Side-chain replacements in a minibinder against a bacterial glutaredoxin

The surface of bacterial glutaredoxin covered by this 71-residue minibinder comprised a largely hydrophobic patch, a neighbouring strand, and a second strand near the target's N-terminus. All structures and binding outcomes described here were computed, and none was measured experimentally.

Target sequence: MDVKEETSAAKKLGAEKARELIKSASRIVVMKGKKVTTFDRKQDKPSEDEMLAAMLGTTGNLRAPTVVRGKTVLVGFNAEIYEEFLG

Starting binder sequence: MSRRMRAARNRKRIIEFIGEFARLPIQSFIKQQGLAWVLNVVGPKGILRKYHLKNMAELNAQMTAAVRAAQ

Modelled complex:
Amino acid sequence: MDVKEETSAAKKLGAEKARELIKSASRIVVMKGKKVTTFDRKQDKPSEDEMLAAMLGTTGNLRAPTVVRGKTVLVGFNAEIYEEFLG
Amino acid sequence: MSRRMRAARNRKRIIEFIGEFARLPIQSFIKQQGLAWVLNVVGPKGILRKYHLKNMAELNAQMTAAVRAAQ
């Protein structure tokens, strides 16, 4: 397997990255177990703090997995939601 | 098999692999740009490995090895 890049990742997937995603996305879907929270920035006016609290884990890093497709960001995992948004 | 059917099958396999990331003690950030994919994986050593993959088929081929390398 060929690795294209390796860098120290200490803060690469943390709050700064989450703020970038908040600025660029039109919709952010956070999946925590069976609970699904959707932030639709065109229809709702969620605060940045509210979105960060949902997107980051206890360590302050983005909850895994995080997937960006178009203007939609998916944080966490729920197979039915992924099938809907990627399918 | 048609092109549309192959694309749908590849997409389903991607979702299955993403589900595997959710079960492992690794961080992952995955971005699609057109047909290309950028996969970012951070394992317990804190080293980010970044893969630039040309299409969904290449992503499917590399995901297992990327997970193994991160662990």
């Amino acid at each position: 397997m060929d690795v294209k890049e390796e860098t120290s990742a200490a803060k690469k997937l943390g709050a700064e990255k989450a703020r970038e995603l908040i600025k660029s996305a039109s919709r952010i879907v956070v999946m925590k177990g069976k609970k699904v929270t959707t932030f639709d920035r065109k229809q709702d006016k969620p605060s940045e703090d509210e979105m960060l609290a949902a997107m980051l884990g206890t360590t302050g890093n983005l909850r895994a997995p995080t997937v960006v497709r178009g203007k939609t960001v998916l944080v966490g995992f729920n197979a039915e939601i992924y099938e809907e948004f990627l399918g | 098999m048609s092109r549309r059917m192959r694309a749908a099958r590849n997409r389903k396999r991607i979702i299955e692999f993403i589900g595997e990331f959710a079960r492992l003690p690794i961080q992952s950030f995955i971005k699609q740009q057109g047909l290309a994919w950028v996969l970012n994986v951070v394992g317990p050593k804190g080293i980010l490995r970044k893969y630039h993959l040309k299409n969904m088929a290449e992503l499917n081929a590399q995901m297992t090895a990327a997970v193994r390398a991160a662990q």

The binder's first helix lay across target Pro65, Phe77, Tyr82 and Leu86. Its first strand paired with target Thr66 and Val68, while its third strand and the preceding loop ran alongside target Glu5 to Thr7. Each replacement was made in the best design so far, initially the starting sequence, and compared with it.

The Q27F variant was predicted to bind far less strongly than the starting design. Binder Gln27, in the first strand, had rested against target Asn61, and the variant could not be placed reliably. An aromatic ring may have been a poor partner for that polar residue.

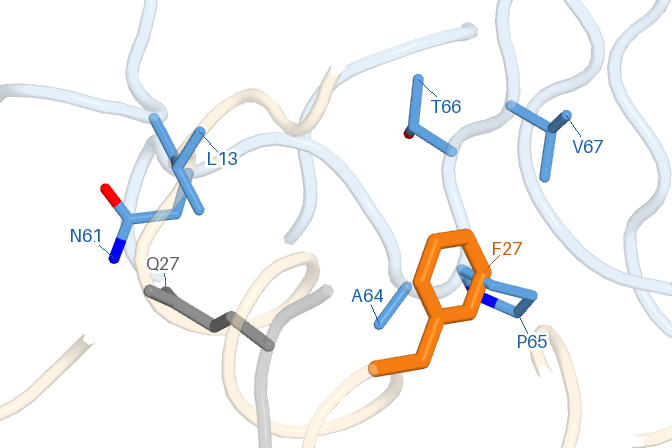
Q27F laid onto the earlier pose, with the old side chain gray, the new one orange, and target residues including Leu13, Asn61 and Thr66 blue. Only one of the repeated predictions is pictured each time, with dashes for its possible hydrogen bonds; the discussion ignores those that don't recur across predictions.

With I18F, the binder appeared in the prediction to bind about as tightly, so isoleucine stayed. In the first helix, the ring kept Ile18's contacts with target Phe77 and Tyr82 but exchanged Pro65 for Val67. Binder Trp37 gained contacts while Arg11 lost a hydrogen bond, changes that may have offset one another.

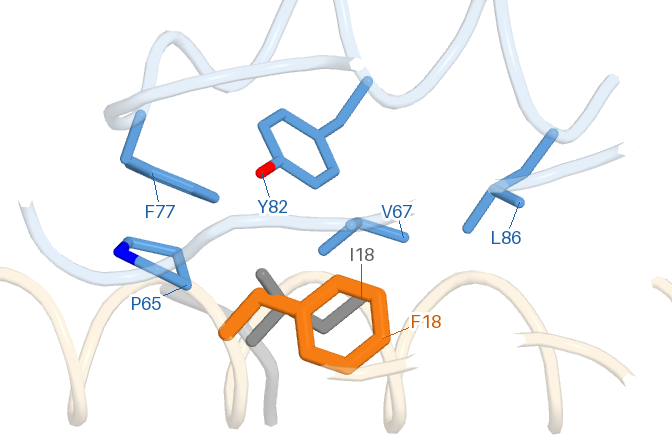
I18F among target Pro65, Val67, Phe77 and Tyr82.

V42Y, in the binder's second strand, strongly disfavored predicted binding. Val42 had only grazed target Ala9 and Leu13, and no dependable complex emerged with tyrosine, perhaps because the ring lacked room.

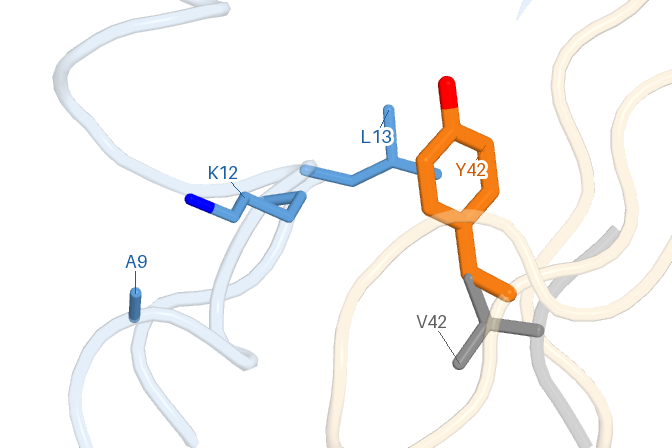
V42Y beside target Ala9, Lys12 and Leu13.

The I47L design was computed to be a far worse binder. Ile47, in the binder's loop, had made marginal contact with target Glu6 and Thr7, and the variant's placement was uncertain. Those contacts did not explain so large a loss.

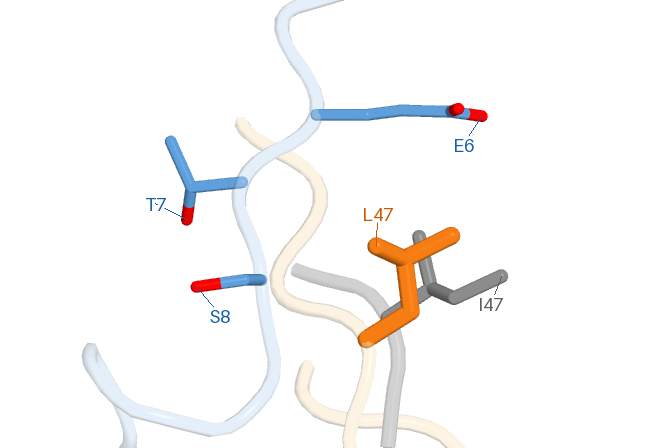
I47L beside target Glu6, Thr7 and Ser8.

Modelled binding deteriorated sharply with I15R. Binder Ile15 had nestled against target Phe77, Tyr82, Glu83 and Leu86, whereas the variant had no well-defined position. Burying a charge between the first helix and this mostly nonpolar patch was probably costly.

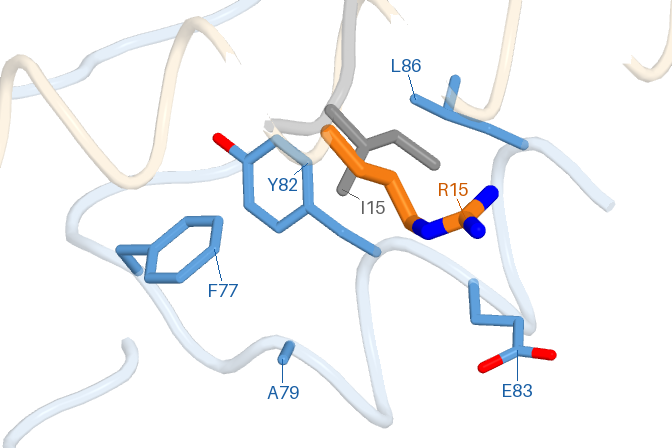
I15R among target Phe77, Tyr82, Glu83 and Leu86.

Taking on A22W brought a large predicted loss of binding. Ala22, in the same binder helix, had fitted against target Pro65 and Phe77. The complex became uncertain with tryptophan, which plausibly overfilled the space left for a methyl group.

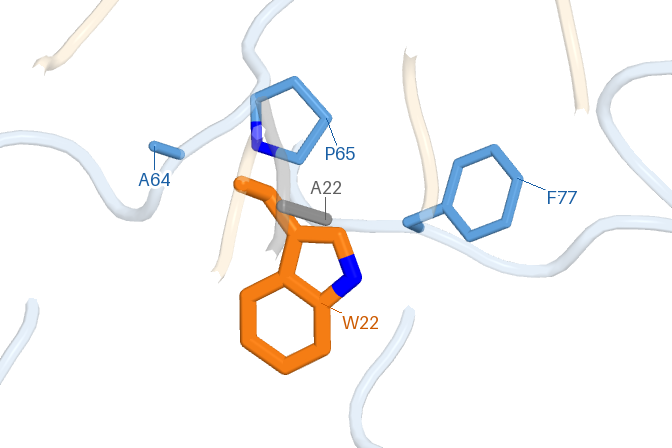
A22W beside target Ala64, Pro65 and Phe77.

The L48I variant was expected to bind less strongly than the best design so far. In the binder's loop, Leu48 had touched target Lys12 and shared a backbone hydrogen bond with Thr7. No trustworthy arrangement was found for the variant, whose branching nearer the backbone may have disturbed that pairing.

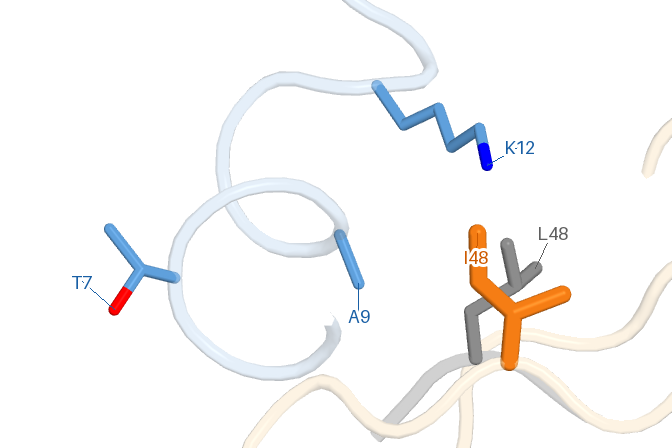
L48I beside target Thr7, Ala9 and Lys12.

With Y51V, the binder was predicted to hold the target far less tightly. Tyr51, in its third strand, had merely brushed target Val3 and Lys4. The variant's binding mode was unresolved, and such light contacts offered little explanation.

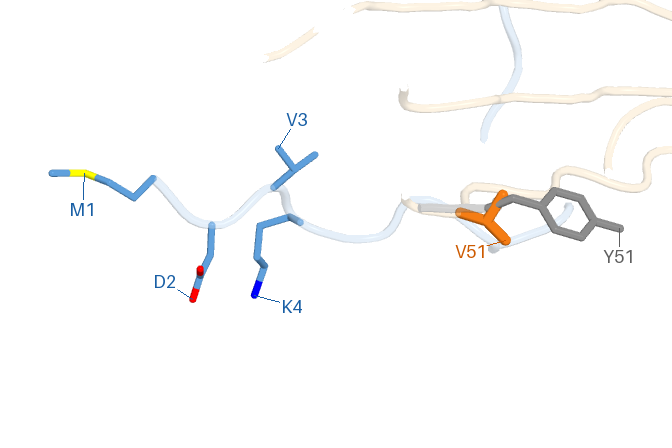
Y51V beside target Asp2, Val3 and Lys4.

R49E, also in the third strand, weighed heavily against modelled binding. Binder Arg49 had formed a salt bridge with target Glu6, and the variant could not be positioned with confidence. Reversing the charge presumably turned attraction into repulsion.

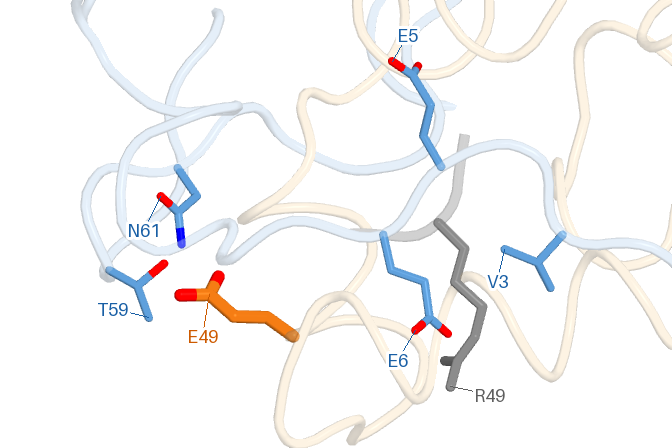
R49E laid onto the earlier pose, near target Val3, Glu5 and Glu6.

Q32D gave what was predicted to be a far poorer binder. In the first strand, Gln32 had paired with the backbone of target Val68 and both touched and hydrogen-bonded to Arg69. Aspartate yielded no reliable complex despite its complementary charge, suggesting that reach or strand preference mattered more.

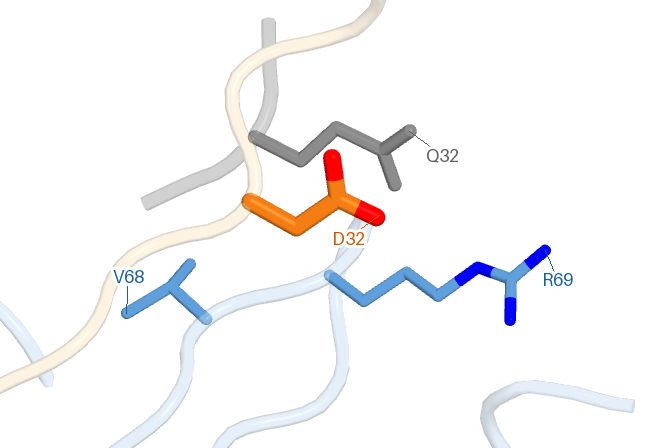
Q32D beside target Val68 and Arg69.

Computed binding improved greatly with I18L, which was carried forward. Like isoleucine, binder Leu18 lay against target Pro65, Phe77 and Tyr82. Binder Ile15 newly reached target Ala79, although Arg11 lost its hydrogen bond to the backbone of target Leu86. Since its own partners were unchanged, leucine may simply have fitted their shape better.

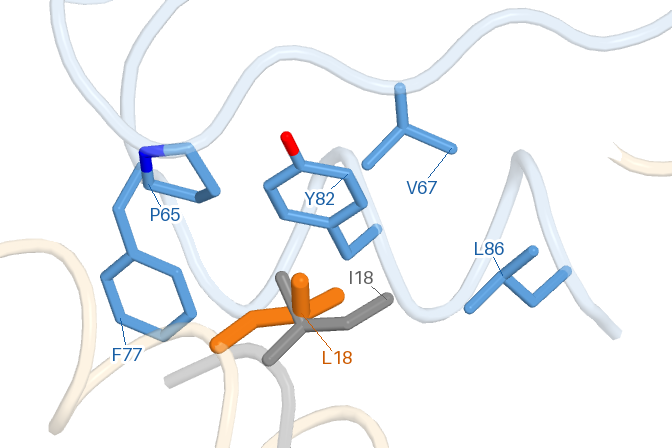
I18L among target Pro65, Val67, Phe77 and Tyr82.

Adding N40K to the I18L design left predicted binding about unchanged, and it was not kept. Asn40, in the binder's second strand, had no consistent target contact. Lysine brought a positive charge near target Lys17, a penalty possibly balanced by a new contact between binder Leu48 and target Leu13.

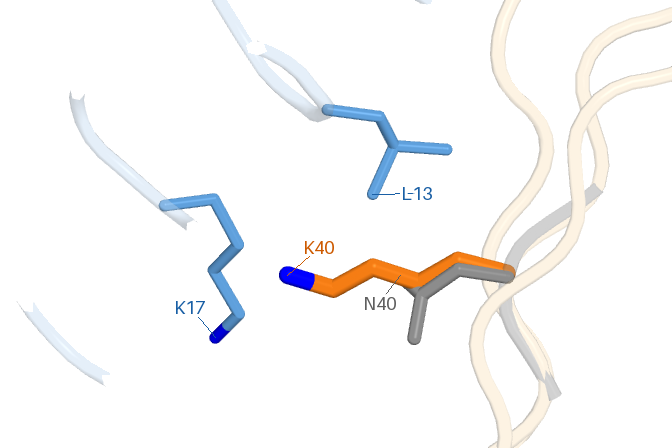
N40K near target Leu13 and Lys17.

The F29V variant was predicted to bind more strongly than the best design so far, and the replacement was retained alongside I18L. Binder Phe29 had contacted target Leu13, Leu21, Thr66 and Val68, whereas valine met Lys17 and Thr66. Binder Gln27 now touched target Leu13 and hydrogen-bonded to its backbone, although binder Val42 and Leu48 lost contacts. A smaller, strand-favoring residue may have let the first strand settle closer.

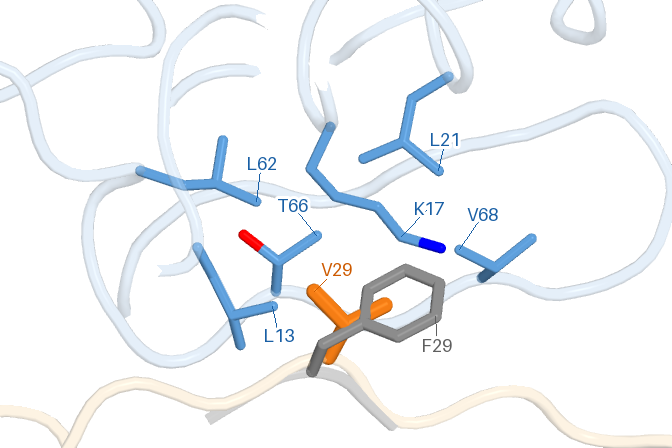
F29V among target Leu13, Lys17, Leu21, Thr66 and Val68.

With N40K now added to I18L and F29V, the modelled binder bound far less tightly. Binder Asn40 had lightly touched target Leu13, and lysine again approached target Lys17, while binder Leu53 gained a contact with target Asp2. The like charges met in both backgrounds, so repulsion alone did not explain the difference, though the fit with Val29 may have tolerated it less well.

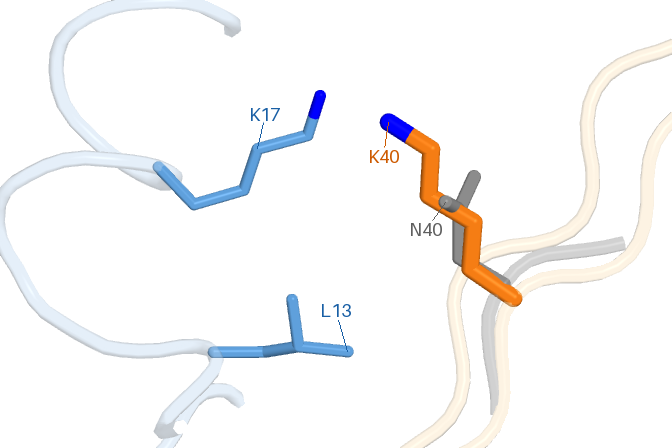
N40K with target Leu13 and Lys17 alongside.

S28M, in the binder's first strand, disfavored predicted binding. Methionine preserved serine's backbone pairing with target Thr66 and added contact with Pro65. Binder Ile15 reached target Leu86, but Ala22 parted from target Phe77 and Val29 from target Lys17, suggesting that the longer side chain displaced its neighbours.

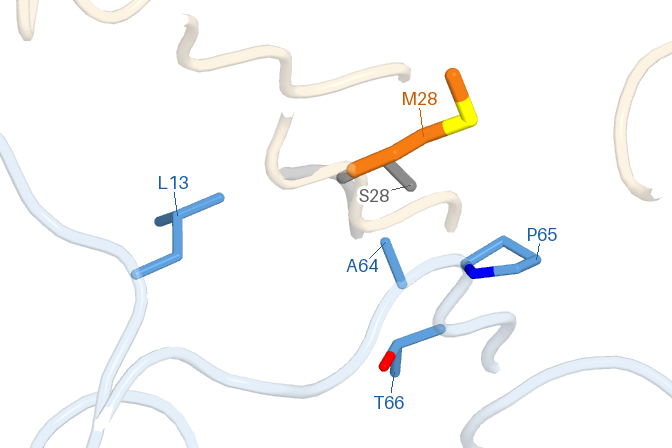
S28M beside target Leu13, Pro65 and Thr66.

The R49H design was computed to be a worse binder. Histidine made no sustained target contact, giving up binder Arg49's salt bridge with target Glu6. That loss apparently outweighed any relief from removing a positive charge near target Lys4.

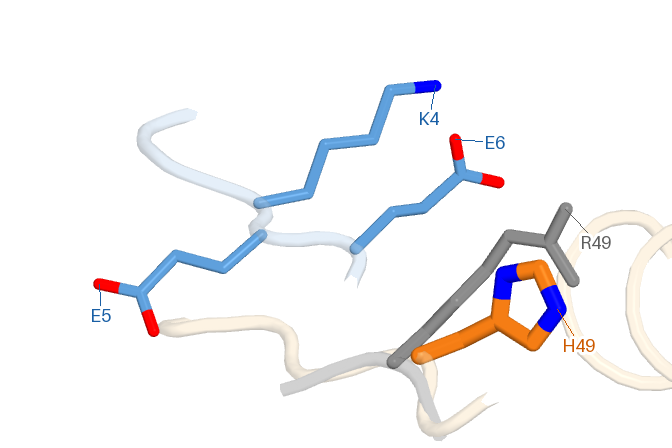
R49H beside target Lys4, Glu5 and Glu6.

Predicted binding held roughly steady with R11M, which was not adopted. In the first helix, Arg11 had rested against target Leu86 and Gly87, and methionine kept the Leu86 contact. The charge therefore seemed to contribute little here.

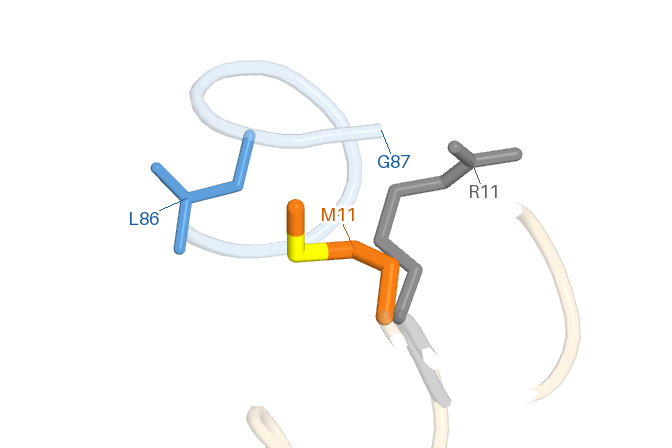
R11M beside target Leu86 and Gly87.

The best design overall carried I18L and F29V. It was predicted to bind far better than the starting design, and its interface was modelled with confidence.

Final binder sequence: MSRRMRAARNRKRIIEFLGEFARLPIQSVIKQQGLAWVLNVVGPKGILRKYHLKNMAELNAQMTAAVRAAQ

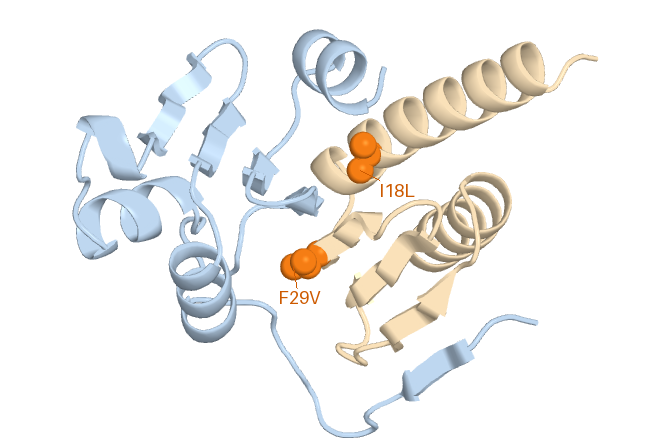
The whole final complex, with the target pale blue, the binder pale orange, and the I18L and F29V side chains as orange spheres.

Over the target's hydrophobic patch, the predictions favored a helix bearing nonpolar side chains of suitable shape. This meant isoleucine over arginine at binder position 15, leucine over isoleucine or phenylalanine at 18, and alanine over tryptophan at 22. Position 11 accepted either arginine or methionine.

Along target Thr66 to Arg69, they favored a paired binder strand with glutamine at 27 and 32 and compact residues, serine and valine, at 28 and 29. At the target's N-terminal strand, they favored further backbone pairing and binder Arg49 opposite target Glu6, with binder Ile47, Leu48 and Tyr51 left intact. They argued against a bulky ring at binder position 42, lysine at 40 near target Lys17, and aspartate at 32, and against assuming that leucine and isoleucine were interchangeable on this surface.